# Fitting a minibinder to a DUF967 domain protein

The surface we are looking at belongs to a DUF967 domain protein from Lipomycetaceae. It takes in an exposed phenylalanine near the N terminus, a patch of proline and methionine bordered by charged residues, and a loop rich in lysine and serine. A 72-residue minibinder was modelled across it.

Target sequence: MPEFLDVFYPFDKSPTDPAVSKPLLATLLQQEAELEFPSFNAEDALALGLAILAESPKSKTPDAPGVRAVVVHVSINGNLQFYCGQDGTNGDNFGWIQRKVNTVTRFGHASIYMGSSCLAGGKDFNEKFLLPQTEYVGVGGGFPLRVKGVAYPVGVVAVSGLPHEMDHELVTKGIKKFLEEKK

Starting binder: MEKLRELVRIFRAHGFRLLYNEEDGRYYAYDRDGRLFIPLRAPDGRLYDDLDAIYDAVKRGELEILRARPAN

Computed backbone of the complex, before any changes:
């Protein structure tokens, strides 16, 4: 499969073009299928949260800390297990986290998948599903927490603070690194 | 839009992915090799939030990150 950032459409591509949307949606669904935990408890949530923070972009020019600072969220069935905001984040990041969590919880898919699949059909996510933008978003950074042998997600992993495709990239890279280290 | 397509081509030619952050309304150049987010700033230090202003700055040669990195 191609790398996510190689298939996520830049500004100059139409999300309704199947040559653009099909590889992206296939990649996103494959990520959701592959990034599955063998088991998941509170110790795992702490370790995962730290792994995601460690994958956050390093800056040699931290001239705007709030620009590259992230908040990481991990919850199991709505029960908050990990929440950490780097210096430069604030309560607005909490609002973005909650909107991404709500989307993943409702649909069982990454928040970027929900947005991208709607755009492939020529529709805005919130308009298609009649959902308020104050409570749900179809942008990257929310990812379903799936455990082997369970038919649907048991929780949510979410990041706020970066351009949304970079939030998604950070979550998936952090999960992938976590899973590789447990082996 | 044609301006947006041209901007993306220009940034790509200089090794950058053009990004928009919906959370702060600002634009960034991302250098994947260096893993660097570079906020797009006007000469007075203000962050750009308007694509037309960015386009005009690029056409006038005023965007320093592009001058600092030659096109491919």
């Amino acid at each position: 499969m191609p790398e996510f950032l190689d298939v996520f459409y830049p500004f100059d591509k139409s999300p309704t073009d199947p040559a653009v949307s099909k590889p992206l949606l296939a990649t996103l669904l494959q990520q959701e299928a592959e990034l599955e935990f063998p088991s998941f408890n509170a110790e795992d949530a702490l370790a995962l949260g730290l792994a995601i923070l460690a994958e956050s972009p390093k800056s040699k020019t931290p001239d705007a800390p709030g620009v590259r600072a992230v908040v990481v969220h991990v919850s199991i069935n709505g029960n908050l297990q990990f929440y950490c905001g780097q210096d430069g984040t604030n309560g607005d990041n909490f609002g973005w986290i909650q909107r991404k969590v709500n989307t993943v919880t409702r649909f069982g898919h990454a928040s970027i998948y929900m947005g991208s699949s709607c755009l492939a059909g020529g529709k805005d996510f919130n308009e298609k599903f009649l959902l308020p933008q104050t409570e749900y978003v179809g942008v990257g950074g929310g990812f379903p927490l799936r455990v082997k042998g369970v038919a649907y997600p048991v929780g949510v992993v979410a990041v706020s603070g970066l351009p949304h495709e970079m939030d998604h990239e950070l979550v998936t890279k952090g999960i992938k690194k976590f899973l590789e280290e447990k082996k | 839009m044609e301006k947006l397509r041209e901007l993306v081509r220009i940034f790509r030619a200089h090794g950058f992915r053009l990004l928009y952050n919906e959370e702060d309304g600002r634009y960034y150049a991302y250098d994947r090799d260096g893993r660097l987010f570079i906020p797009l700033r006007a000469p007075d230090g203000r962050l750009y939030d308007d694509l037309d202003a960015i386009y005009d700055a690029v056409k006038r040669g005023e965007l320093e990150i592009l001058r600092a990195r030659p096109a491919n």

Every structure and outcome here comes from computational prediction, and none was measured.

At the outset, the binder's first helix lay against target F11 and D12. Its first strand ran past target F11 and P163, the following loop reached target W96 and K100, and its third strand lay near target P57.

## 1. E23D/I38F

Relative to the starting design, E23D/I38F greatly weakened the predicted association. Binder E23, in the loop, had formed a salt bridge with target K100 and hydrogen bonds with S160 and the G161 backbone, while binder I38 had no steady contact. The variant could not be placed reliably. Aspartate may be too short to reach those partners, though the two substitutions were not separated. Neither was kept.

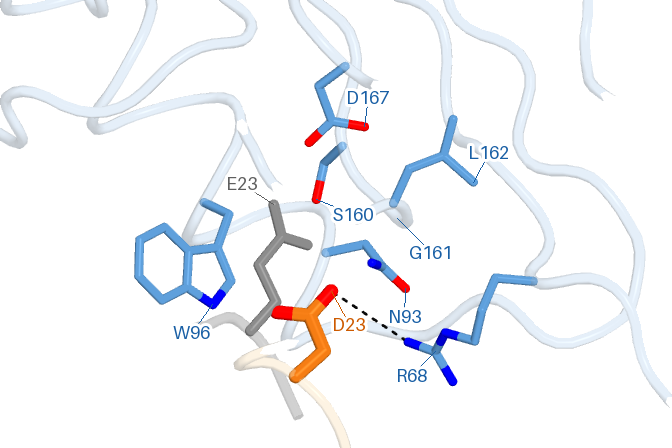
E23D near target W96, S160 and G161, with the old side chain gray, the new one orange and target residues blue. Dashes in these pictures mark polar contacts in a single prediction; some don't hold up in repeat predictions, and the text doesn't count them.

## 2. Y30L

Y30L, compared with the starting design, was predicted to roughly preserve affinity. Leucine on the second strand rested against target M166 as tyrosine had, suggesting that this contact needs no ring. Elsewhere, contact with target V67 and salt bridges to D6 and D63 disappeared without evident cost. The starting design remained the current lead.

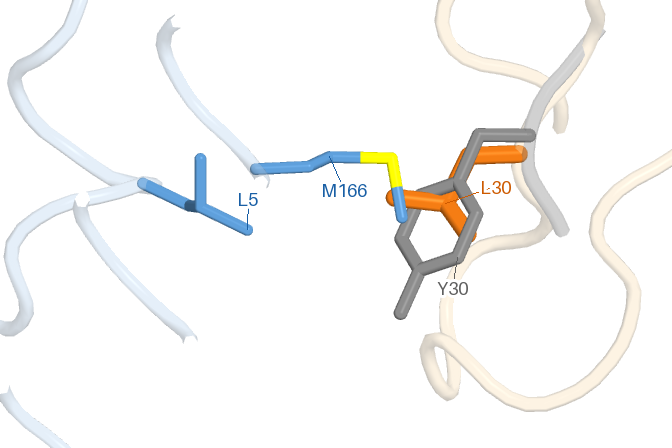
Y30L beside target L5 and M166.

## 3. F37V

F37V was tried next, and modelled binding rose. On the third strand, phenylalanine had touched target P57, R68, L162, P163 and M166. Valine retained only P57, but its backbone now hydrogen-bonded to target S59 and the K58 backbone, and binder L36 also met K58. A smaller side chain probably let the strand settle against this target loop. The variant became the current lead.

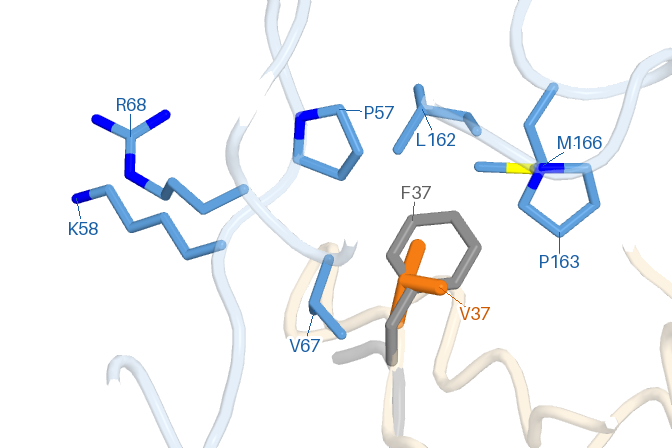
F37V among target P57, K58, R68 and P163.

## 4. R17F/Y20I

After R17F/Y20I, the modelled interface was plausibly far less stable. Both positions lie on the first strand, where binder R17 had hydrogen-bonded to the backbone of target L5 and F8, and binder Y20 had touched target F11. No dependable arrangement emerged. Phenylalanine's side chain cannot donate those bonds, but either substitution might have been responsible, and both were dropped.

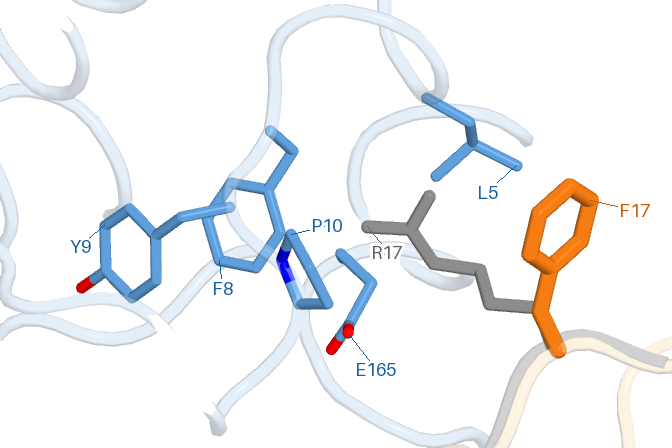
R17F laid onto the earlier design's pose, near target L5, F8 and E165.

## 5. V37L/I38E

Relative to the current lead, V37L/I38E strengthened the predicted association. Leucine kept the contact with target P57 and the backbone bond to K58, though not the bond to S59. Where isoleucine had lacked a steady partner, binder E38 hydrogen-bonded to target S59 and the K60 backbone. A carboxylate seems well suited to this polar, lysine-bearing loop, although leucine may have contributed too. Both were carried forward.

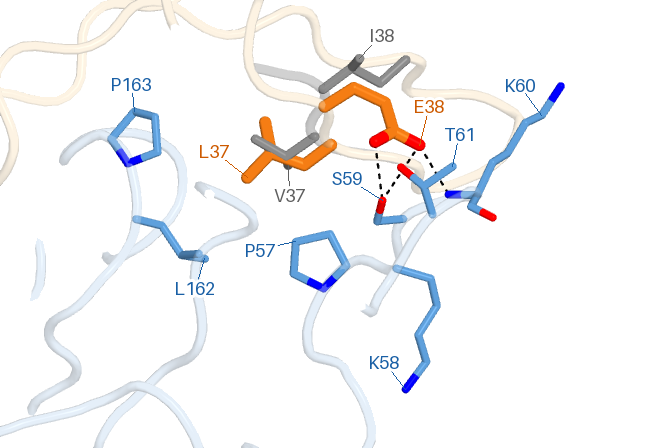
V37L/I38E alongside target P57, K58, S59 and K60.

## 6. N21G/G34D/L36E

N21G/G34D/L36E, compared with the current lead, was predicted to enhance affinity. On the third strand, binder E36 stayed against target K58 and K60, gave up leucine's contact with S59, and added a salt bridge to K60. Binder G21 lost asparagine's hydrogen bond to the target G161 backbone, and loop position 34 had no steady contact before or after. Charge pairing is an appealing explanation, but it was not isolated. All three substitutions joined the current lead.

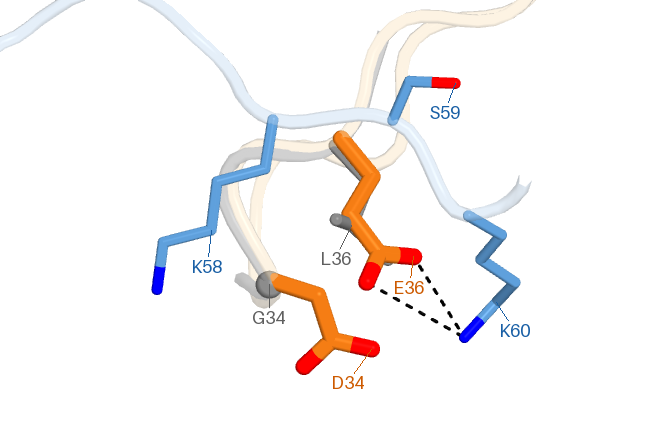
L36E and G34D, shown with target K58, S59 and K60.

## 7. E23D/R32A/L37E

When E23D/R32A/L37E was tried, modelled binding dropped sharply. Binder E23 had paired with target K100, binder R32 with target D6, and binder L37 had leaned on target P57 and R68. The new complex was too uncertain to read. Shortening the acid, removing a positive charge or charging a packing position could each have hurt. The current lead stood.

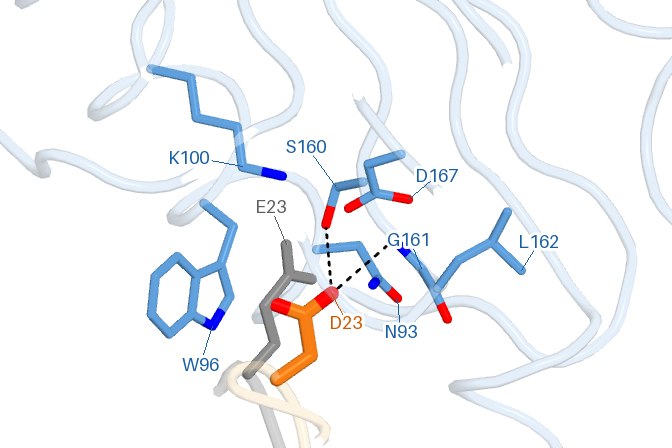
E23D near target W96, K100 and S160.

## 8. L19F/R32T/E38F

The predicted interface after L19F/R32T/E38F was plausibly much less stable. Binder F19 kept leucine's contacts with target P163, E165 and M166 and added L5. However, binder T32 lost the salt bridge to target D6, which binder R17 picked up, and binder F38 only grazed target T61, giving up hydrogen bonds to S59, K60 and T61. Those polar losses may have outweighed the extra packing. The variant was set aside.

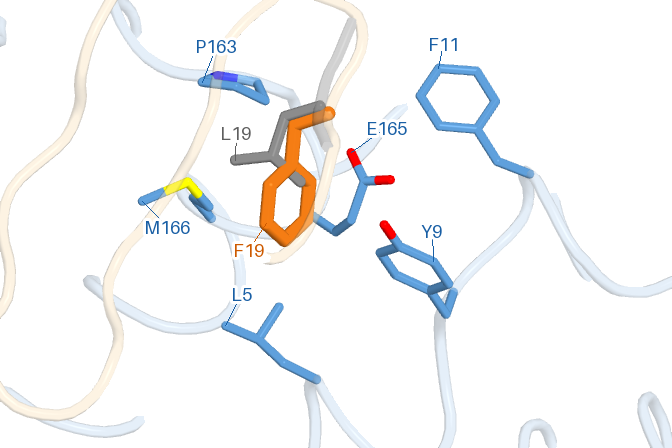
L19F among target L5, P163, E165 and M166.

## 9. E23Y/L37V

Relative to the current lead, E23Y/L37V greatly weakened the computed association. Tyrosine still touched target W96 and bonded to the backbone of G161, and now of V67, but the K100 salt bridge and S160 hydrogen bond were gone. Binder V37 kept target P57 and K58 while losing R68. Since valine had served in an earlier lead, the lost glutamate is the likelier cause. Neither substitution was retained.

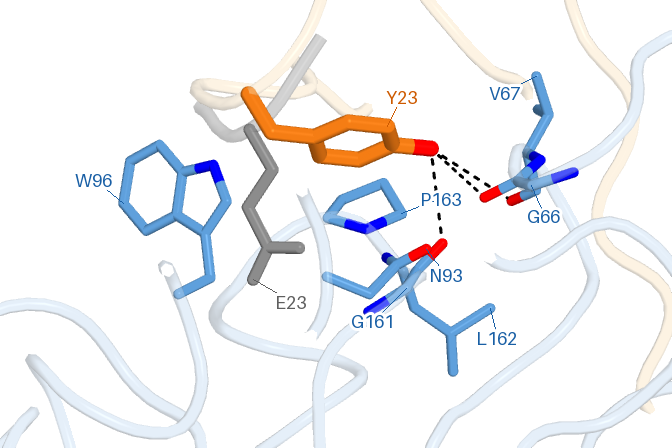
E23Y near target V67, W96, G161 and L162.

## 10. D24N/Y30R/R35Y

D24N/Y30R/R35Y, compared with the current lead, was predicted to reduce affinity. Binder N24, in a loop, lost the salt bridge to target R68. Binder Y35 lost the one to target E55 but spread over a patch including P57, M166 and L170, while binder R30 gained a bridge to target E169. Some packing on target F11 and D12 also vanished. The new contacts apparently did not repay the losses, and the variant was dropped.

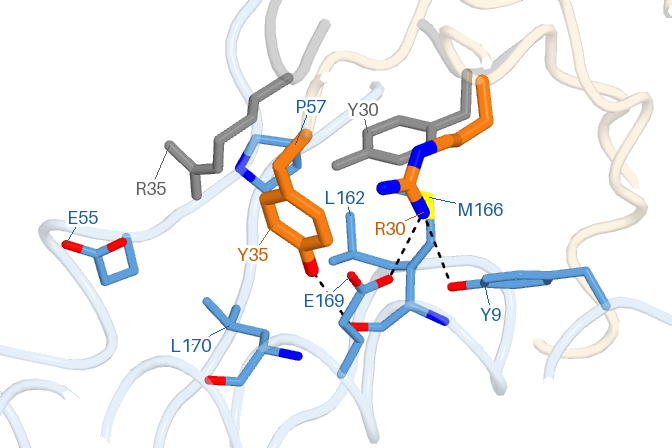
R35Y and Y30R with target E55, M166, E169 and L170.

## 11. L18A

L18A was tried, and modelled binding fell steeply. Leucine on the first strand had pressed against target F11, whereas alanine made no steady contact. The binder shifted, its Y20 left target F11, and its D24 lost the bridge to target R68. This lone substitution suggests that leucine's bulk helped seat the whole binder, and L18 stayed.

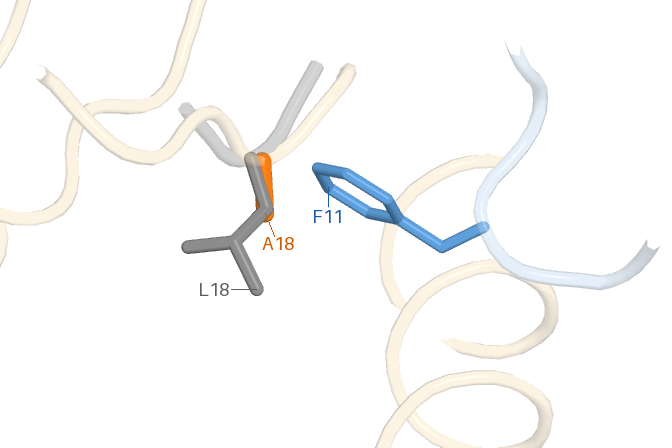
L18A beside target F11.

## 12. E22N/Y28K/R32W

After E22N/Y28K/R32W, the computed interface was plausibly far less stable. Binder E22 had touched target H164, binder Y28 had lain against target R68 and P163, and binder R32 had paired with target D6. Lysine near R68 might be repelled, and tryptophan cannot form a salt bridge, but without a trustworthy placement the cause remained open. The current lead was unchanged.

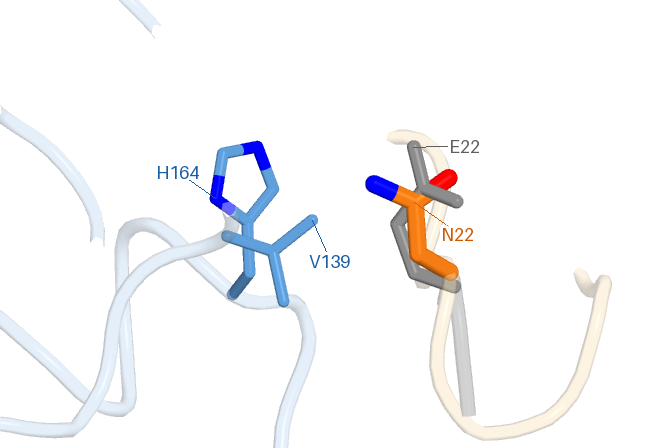
E22N laid onto the earlier design's pose, near target V139 and H164.

## 13. L18M/L19T

Relative to the current lead, L18M/L19T weakened the predicted association. Binder M18 only brushed target P10 and F11, where leucine had packed against the ring. Binder T19 hydrogen-bonded to target E165 and touched P10 and P163, but lost M166. Looser hydrophobic packing along the first strand may explain the result. Both leucines were kept.

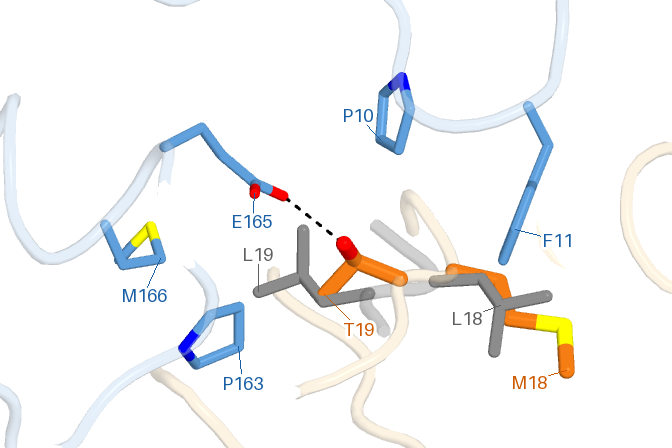
L18M/L19T with target P10, F11, E165 and M166.

## 14. L18K/E36Y/E38N

L18K/E36Y/E38N, compared with the current lead, was predicted to reduce affinity severely. It put a charge in place of the leucine beside target F11 and removed the glutamates that had engaged target S59, K60 and T61. Either change could be costly, but the binder's position was too uncertain to tell. Nothing was carried forward.

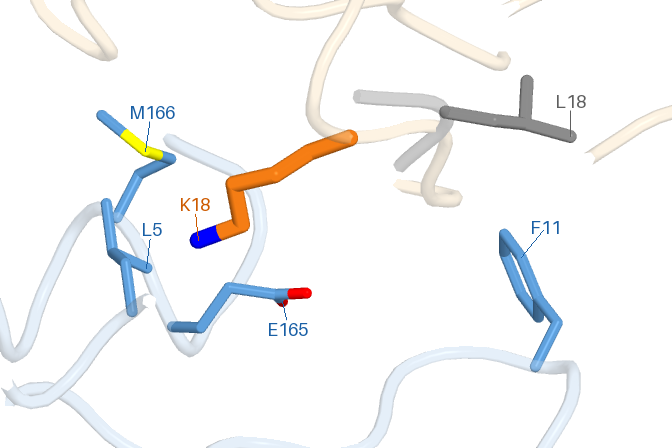
L18K laid onto the earlier design's pose, with target L5, F11, E165 and M166.

## 15. Y20F/E38S

Y20F/E38S was tried, and modelled binding dropped. Binder F20 still touched target F11. Binder S38 touched target K60 but lost glutamate's hydrogen bonds, and nearby binder residues let go of target P57, P65 and G66. Serine was perhaps too short to hold that loop, though a role for the missing tyrosine hydroxyl was not excluded. The current lead stayed.

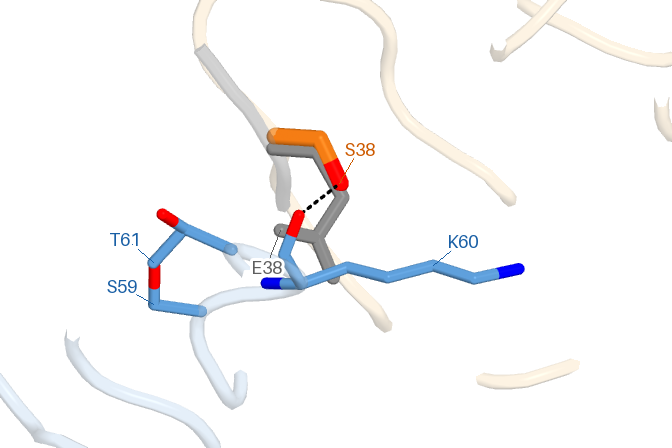
E38S beside target S59, K60 and T61.

## What this target wants from a binder

The best design was variant 6, predicted to bind far better than the start, with a confidently modelled interface. Altogether it carried N21G/G34D/L36E/F37L/I38E.

Final binder: MEKLRELVRIFRAHGFRLLYGEEDGRYYAYDRDDRELEPLRAPDGRLYDDLDAIYDAVKRGELEILRARPAN

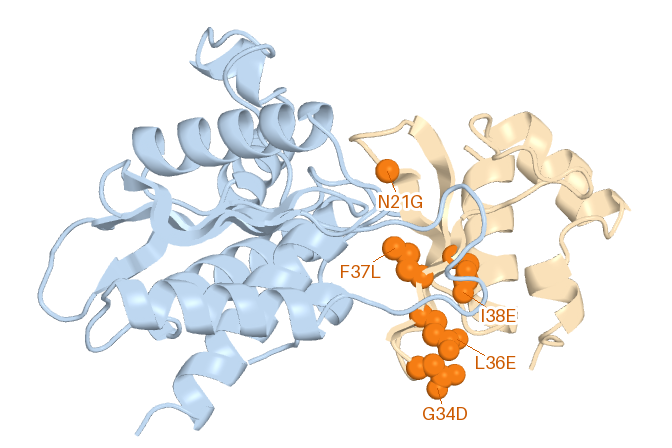
The final complex, with the target pale blue, the binder pale orange and side chains that differ from the start as orange spheres.

So what did the predictions favor? First came hydrophobic packing on the first strand, with binder L18 against target F11 and binder L19 over target P163 and M166. The case for L18 was the clearest, because it was changed alone. Next was glutamate at binder position 23, reaching target K100 and S160. Every variant that replaced it fared far worse, though always with other substitutions present.

Along the target loop from P57 to T61, the predictions favored a medium-sized aliphatic residue at binder position 37, compatible with backbone pairing, flanked by glutamates at 36 and 38. With less certainty, they favored keeping binder R17, D24, R32 and R35 for their polar contacts, while position 30 accepted either tyrosine or leucine.

They argued against shrinking binder L18, making the hydrophobic positions polar, or trading established salt bridges and hydrogen bonds for aromatic bulk. On this surface, a side chain that touched more of the target did not necessarily improve predicted binding.